The target is a DUF2018 family protein from Helicobacter.

Target sequence: MDIFFEGTPLDKWKEIILNASPTLVGLELEALLERVAVYEALLEAQNIDIESAFKQYYFDEANKEILSAAKNNLAIDSMAKILGNYE

Starting minibinder sequence: MTRAERDVEAVVENFERKARRTNDLDRLFRRRLEYLYFRYEAGQISERVYERAVARLERIYERYR

Predicted complex (target, then binder):
């Protein structure tokens, strides 16, 4: 059996999401939106200008690899929900 | 047991349930192998945990192929 795992976890997560049932996709997308909404509410409670803070972090070259790794780790966690918990 | 390890156990158990009823066993198997590899490559599970999980997926695959 040829086991070539091409791409990143994010690449494979996209493939899984695009081919999963609408019900499972809906559950995961809502969970992601809820997390973002909670994090934004917590940041606003600290009087942080979220849009400005996002731009400073996102466009800083020092954060590029850190952000890439964080996205891949979130993709791995999301894959686990679809492959083990939602099904 | 770490959260990553609990997630791995859930994925393997899910594969066993789905392998009984699937018309596309190869696709299900490959997706779980990819997931396990990503956990291991990210340093979230040890080589021992990874190899044992892969072996279990392989035994299930052979049972239903």
């Amino acid at each position: 059996m040829d086991i070539f795992f091409e791409g990143t976890p994010l690449d494979k997560w996209k493939e899984i999401i695009l081919n999963a049932s609408p019900t499972l996709v809906g559950l995961e997308l809502e969970a992601l939106l809820e997390r973002v909404a909670v994090y934004e509410a917590l940041l606003e409670a600290q009087n942080i200008d979220i849009e400005s803070a996002f731009k400073q972090y996102y466009f800083d070259e020092a954060n590029k690899e850190i952000l890439s790794a964080a996205k891949n780790n979130l993709a791995i966690d999301s894959m686990a929900k679809i492959l083990g918990n939602y099904e | 047991m770490t959260r990553a390890e609990r997630d791995v156990e859930a994925v393997v158990e899910n594969f066993e349930r789905k392998a009984r009823r699937t018309n596309d066993l190869d696709r299900l198997f490959r997706r779980r192998l990819e997931y396990l590899y990503f956990r291991y490559e990210a340093g979230q599970i040890s080589e021992r945990v990874y190899e044992r999980a892969v072996a279990r997926l392989e035994r299930i695959y052979e049972r239903y192929r």

All structures here, and all gains, losses and ties in binding, are computed rather than measured.

The first mutant carries R32Y, in binder helix 2. Arg32 lies against target Leu83, hydrogen-bonds to its backbone and forms a salt bridge with target Glu87. Relative to the starting design, R32Y strengthens the predicted association. Tyr32 gives up the salt bridge but keeps both interactions with Leu83, and binder Asn14 gains hydrogen bonds to the target backbone at Leu83 and Asn85. An aromatic ring may suit the leucine surface better than a flexible, charged chain. This mutant becomes the working design.

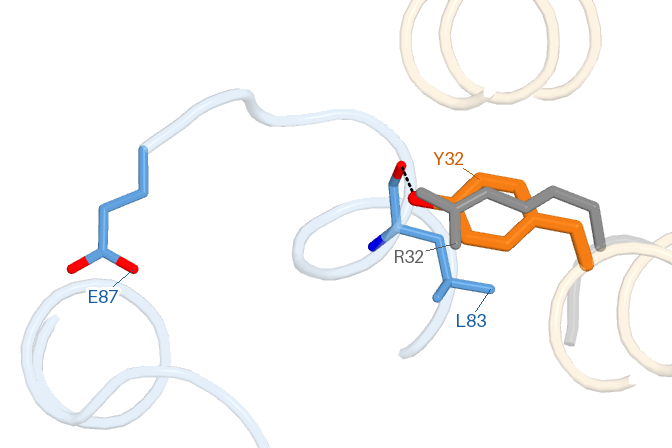
R32Y, with the old side chain in gray, the new one in orange, and target Leu83 and Glu87 in blue. Throughout, dashed lines are the polar contacts of just the one model drawn; a bond that most other predictions lack is treated as absent in the text.

The next mutant combines A10L in helix 1 with F38V in helix 2. Ala10 only grazes target Gly84, while Phe38 sits among target Thr8, Pro9, Lys12, Ile76 and Met79. Adding these changes is expected to make binding weaker, and they are dropped. Leu10 finds no new partner, and Val38 no longer reaches Thr8. Valine probably fills this site less completely than the ring does, although the two changes are not tested apart.

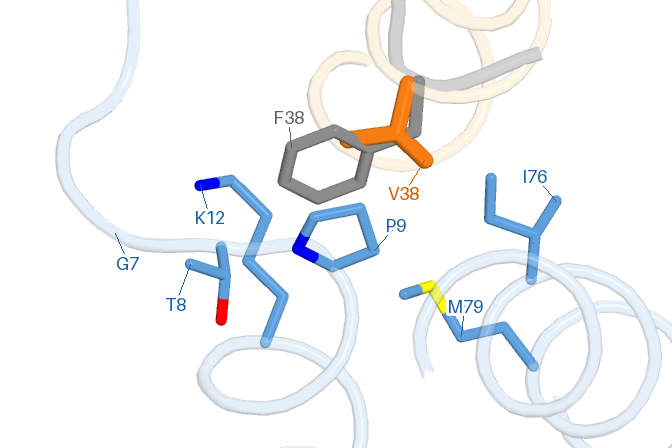
F38V among target Thr8, Pro9, Lys12, Ile76 and Met79.

R31H and E34A come together in helix 2. In the working design, Arg31 rests against target Ile16 and Leu83, and Glu34 touches target Phe5 and forms a salt bridge with target Lys12. Predicted affinity improves over the working design. His31 hydrogen-bonds to target Glu15 and contacts Ile16 and Asn19, while binder Arg27 gains a hydrogen bond to that same Asn19. Ala34 still touches Phe5 and Lys12. The new polar contacts may outweigh the lost salt bridge and some lost packing, but neither change can be credited alone. Both are carried forward.

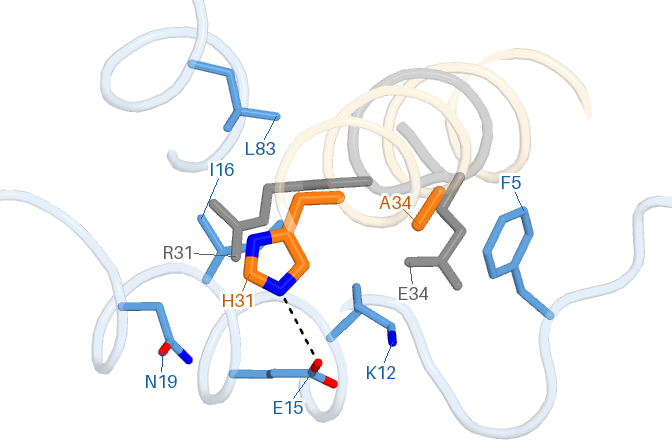
R31H and E34A with target Phe5, Lys12, Glu15, Ile16, Asn19 and Leu83.

Another mutant pairs N14L in helix 1 with Y37P in helix 2. Asn14 touches target Gly84 and hydrogen-bonds to the backbone on either side of it, and Tyr37 leans on target Phe5. If these changes are made, binding is predicted to be far poorer, so neither is kept. The binder cannot be placed reliably on the target, which leaves the new contacts unknown. Proline is a natural suspect because it disrupts helices, but Leu14 may also contribute.

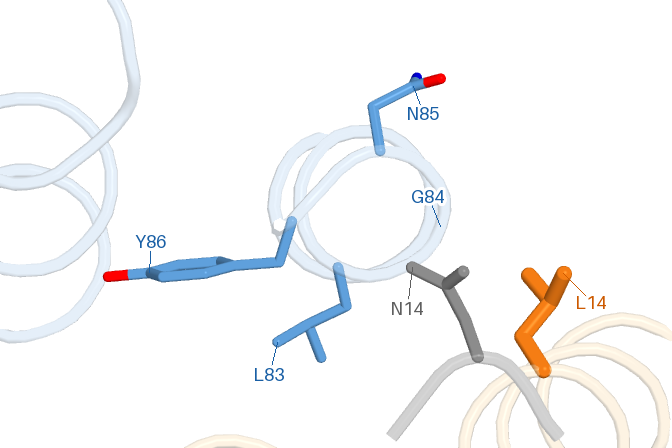
N14L beside target Leu83, Gly84, Asn85 and Tyr86.

R30L replaces a helix 2 arginine that only brushes target Phe5. The predicted call is that binding is flat, and the working design keeps Arg30. Leu30 is just as marginal to Phe5, which suggests that a hydrophobic side chain adds little here unless it makes closer contact.

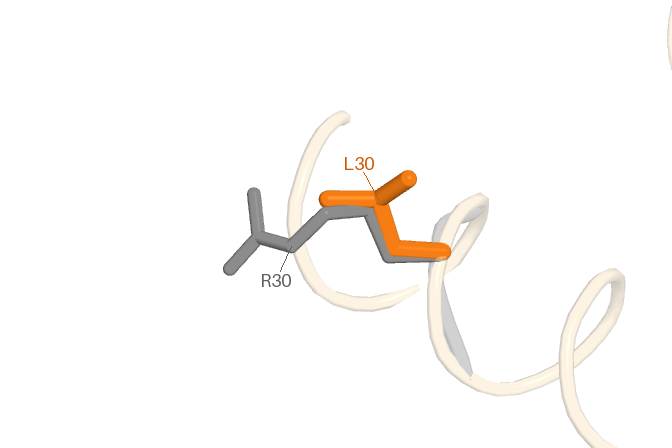
R30L, with no target residue near enough to be drawn.

N14Y and R27L change one residue in each of the first two helices. Asn14 hydrogen-bonds to the target backbone at Leu83 and Asn85, and Arg27 to target Asn19. Relative to the working design, the pair weakens the modelled association and is set aside. Tyr14 lies along target Leu83, Gly84 and Asn85, and Leu27 still meets Asn19, but the hydrogen bonds are gone. Binder Arg17 also loses contact with target Tyr86. The lost polar contacts, the bulk of the tyrosine, or both could be responsible.

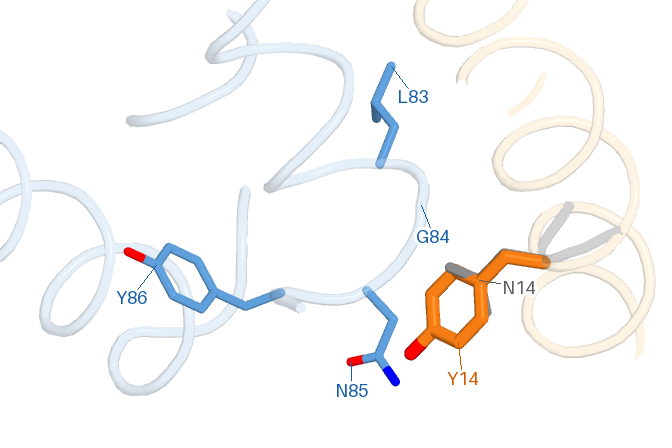
N14Y with target Leu83, Gly84, Asn85 and Tyr86.

Y35L changes a helix 2 tyrosine that spans Ile76, Met79, Ala80 and Leu83 along a target helix. Adding it is expected to make binding much weaker, so Tyr35 stays. Leu35 fails to reach Ile76, and binder Asp7 and Val11 both come away from target Ala80. Hydrophobic character alone seems insufficient: the long aromatic side chain probably covers this nonpolar strip and helps seat helix 1 beside it.

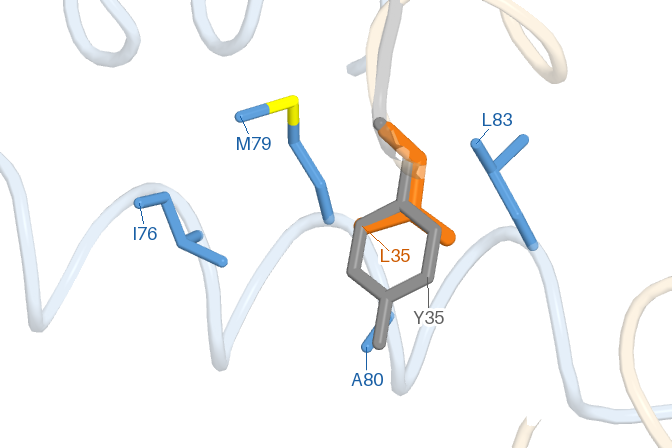
Y35L against target Ile76, Met79, Ala80 and Leu83.

The next mutant has Y37W in helix 2 and E58I in helix 3. Tyr37 contacts target Phe5, and Glu58 skims target Ile3. Computed affinity shows no real departure from the working design, which is retained. Trp37 still rests on Phe5, while Ile58 has no consistent partner on the target. Position 37 appears to accept another aromatic ring without profiting from its size.

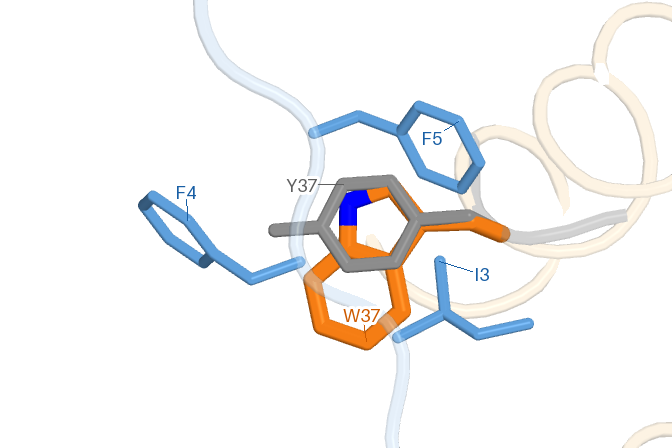
Y37W near target Ile3, Phe4 and Phe5.

V11L in helix 1 is combined with R39H in helix 2. Val11 fits against target Ala80 and Leu83, and Arg39 lies over target Ile76 while forming a salt bridge with target Asp77. If both changes are made, modelled binding is far poorer, and they are discarded. No dependable bound arrangement emerges, so contacts cannot explain the drop. Histidine is shorter than arginine and mostly neutral, so it could forfeit the salt bridge, while leucine could crowd position 11.

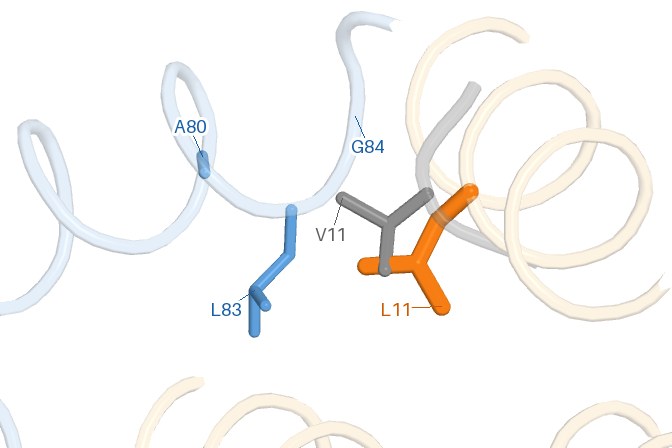
V11L facing target Ala80, Leu83 and Gly84.

H31T and A34D revisit two helix 2 positions. His31 hydrogen-bonds to target Glu15 and touches Ile16 and Asn19, and Ala34 touches target Phe5 and Lys12. The call here is that predicted binding is level, so the working design stands. Thr31 contacts target Lys12, Ile16 and Leu83, and Asp34 restores a salt bridge to Lys12. Meanwhile, the Glu15 hydrogen bond disappears, and binder Leu33 and Tyr37 leave target Phe5. The gains and losses plausibly cancel.

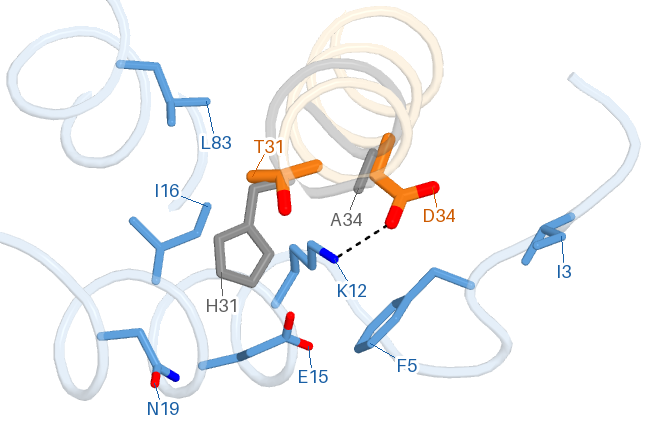
H31T and A34D with target Phe5, Lys12, Glu15, Ile16, Asn19 and Leu83.

E58Y puts an aromatic ring in helix 3, where Glu58 makes only glancing contact with target Ile3. Relative to the working design, it leaves the predicted association essentially unaltered and is not adopted. Tyr58 engages Ile3 no more than glutamate does, so the position is probably too peripheral to matter much.

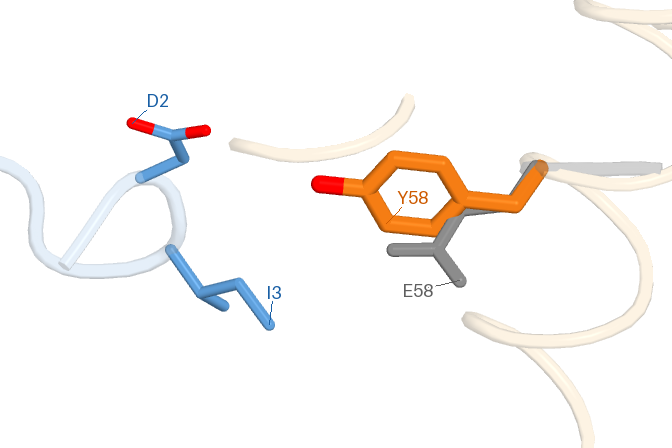
E58Y near target Asp2 and Ile3.

R39Y, on its own, replaces the binder arginine that covers target Ile76 and pairs with target Asp77. Adding it is expected to make binding much weaker, and Arg39 is kept. Tyr39 retains the Ile76 contact but cannot form the salt bridge. Binder Tyr35 also loses target Ile76, and binder Val11 loses target Ala80. This suggests that the charge pair both attracts the target and holds the neighboring hydrophobic contacts in register.

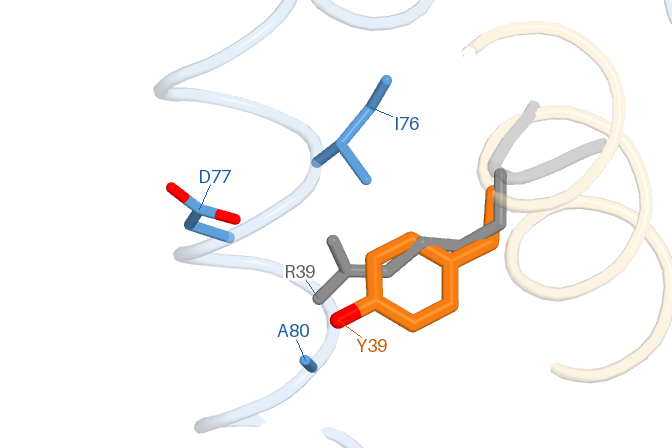
R39Y beside target Ile76, Asp77 and Ala80.

N14V is next, together with E58Y. Asn14 hydrogen-bonds to the target backbone at Leu83 and Asn85, and Glu58 sits at the fringe of target Ile3. Predicted affinity stays about where it is, and neither change is taken up. Val14 touches target Gly84 without those hydrogen bonds, while binder Lys18 gains one to the Asn85 backbone and meets target Tyr86. The Asn14 bonds thus seem dispensable with a small replacement, perhaps because Lys18 compensates.

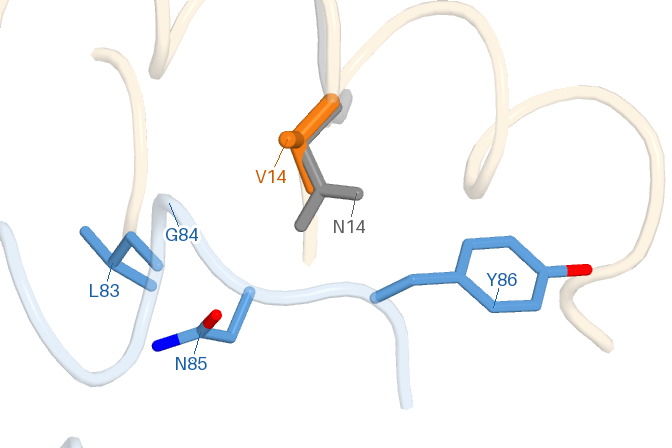
N14V alongside target Leu83, Gly84, Asn85 and Tyr86.

Another mutant joins N14L to R39K. Asn14 binds the target backbone around Gly84, and Arg39 engages target Ile76 and Asp77. If the pair is introduced, binding is predicted to be far poorer, so the working design is unchanged. The modelled complex is too uncertain for its contacts to be read. Lysine keeps the positive charge but lacks arginine's reach and hydrogen-bonding geometry, which may matter. However, both mutants containing Leu14 fare very badly, so lysine cannot be singled out.

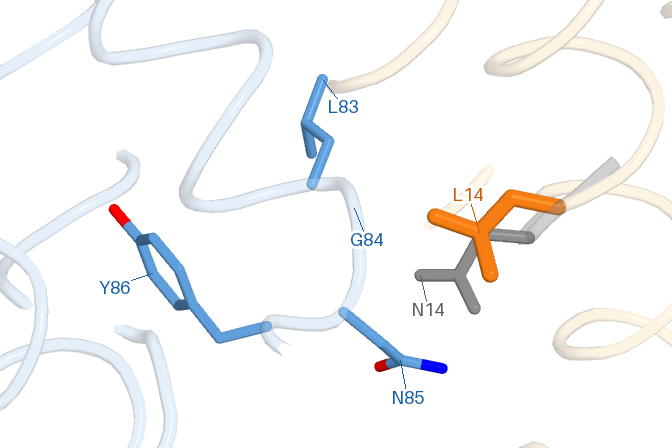
N14L with the target segment from Leu83 to Tyr86.

V11S in helix 1 comes with V54F in helix 3. Val11 contacts target Ala80 and Leu83, and Val54 contacts target Ile3. The computed call is that binding is down, and both valines stay. Ser11 makes only faint contact with target Leu83 and Gly84, whereas Phe54 still lies against Ile3. The likelier cost is the loss of nonpolar packing at position 11, though the larger ring at 54 could play a part.

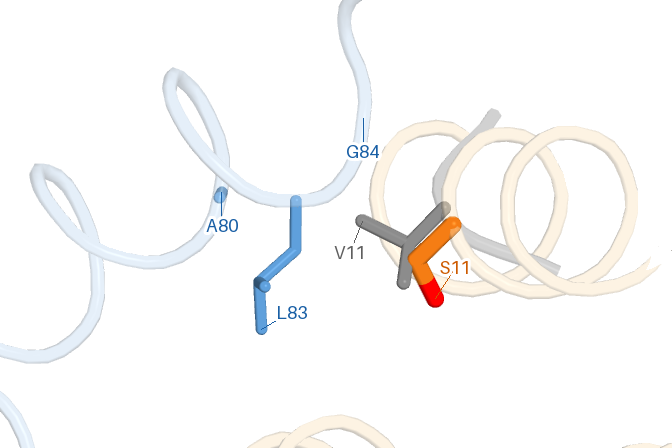
V11S opposite target Ala80, Leu83 and Gly84.

Y32F and Y37R replace two helix 2 tyrosines. Tyr32 touches target Leu83 and hydrogen-bonds to its backbone, and Tyr37 rests on target Phe5. Relative to the working design, the pair weakens the predicted association and is dropped. Phe32, with no hydroxyl, keeps the packing but loses the hydrogen bond. Arg37 bonds to the backbone of target Phe4 and leaves Phe5, as do binder Leu33 and Ala34. Either the missing hydroxyl or the reduced cover over Phe5 could account for the decline.

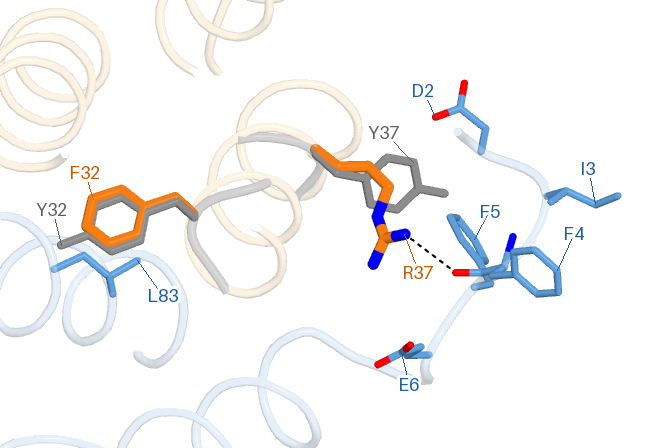
Y37R and Y32F with target Ile3, Phe4, Phe5 and Leu83.

K18I in helix 1 is paired with R30E in helix 2. Lys18 hydrogen-bonds to the backbone of target Glu87, and Arg30 hardly reaches target Phe5. Modelled affinity improves over the working design, and both changes are carried forward. Ile18 lies against target Tyr86 and Glu87. Binder Leu28 now touches Tyr86 too, and binder Asn14 and Arg17 hydrogen-bond to its backbone. Glu30 meets Phe5 and forms a salt bridge with target Lys12, although it sits near the similarly charged target Glu15, which loses its hydrogen bond to binder His31. The gain may come from enclosing Tyr86, from the new charge pair, or from both.

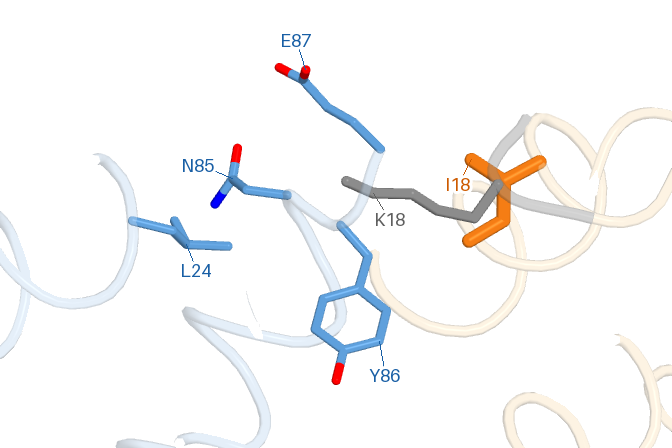
K18I with target Leu24, Asn85, Tyr86 and Glu87.

N14W in helix 1 is combined with L33S in helix 2. Asn14 now hydrogen-bonds to the target backbone at Leu83 and Tyr86, and Leu33 touches target Phe5. Adding these changes is expected to make binding weaker, and neither is kept. Trp14 spreads over target Gly84, Asn85 and Tyr86, retaining only the Tyr86 hydrogen bond, while Ser33 still meets Phe5. Binder Val11 loses target Leu83, binder Arg17 loses its bond to target Tyr86, and binder Ile18 loses target Glu87. The bulky ring may displace its helix 1 neighbors, and serine is probably a poorer partner for Phe5.

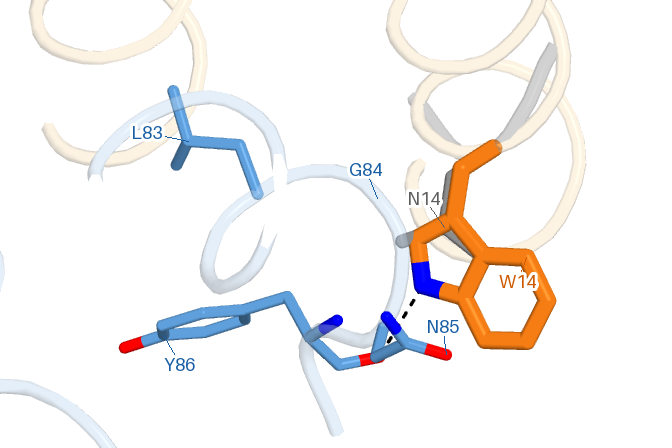
N14W against target Leu83, Gly84, Asn85 and Tyr86.

The best design overall carries K18I, R30E, R31H, R32Y and E34A. It is predicted to bind far better than the starting design, and its interface is modelled with confidence.

Final sequence: MTRAERDVEAVVENFERIARRTNDLDRLFEHYLAYLYFRYEAGQISERVYERAVARLERIYERYR

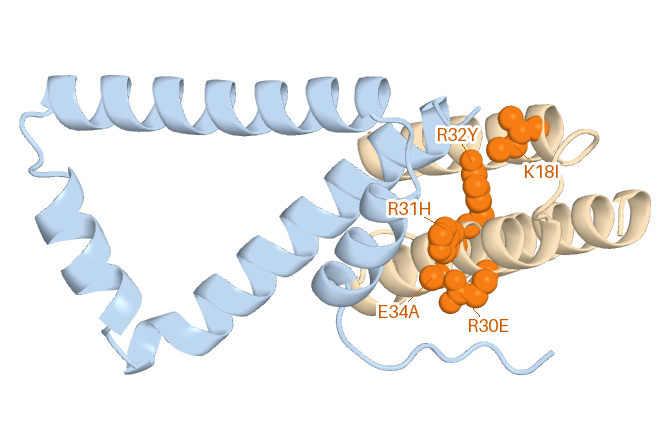
The whole final complex, with the target in pale blue, the binder in pale orange, and side chains that differ from the start as orange spheres.

Against this target, the predictions most clearly favor binder Tyr35, a long aromatic across the nonpolar strip from target Ile76 to Leu83, and binder Arg39, paired with target Asp77. They also favor tyrosine at binder position 32, where it both touches target Leu83 and bonds to its backbone. Single changes support each of these preferences.

Paired changes give less certain support for the rest. On the binder, they favor a compact hydrophobic residue at 11, a large ring at 38, and an aromatic at 37 with a hydrophobic residue at 33 to cover target Phe5. They also favor binder Ile18 against target Tyr86 together with binder Glu30 near target Lys12, and binder His31 with Ala34, although threonine with aspartate does about as well. Binder position 14 seems best kept small, as asparagine or valine.

The changes to avoid are those that trade Tyr35 for a shorter aliphatic side chain or replace Arg39 and, more tentatively, those that put leucine or an aromatic at 14, serine at 11 or 33, or proline within helix 2. Hydrophobic changes at the peripheral position 58 bring no predicted benefit.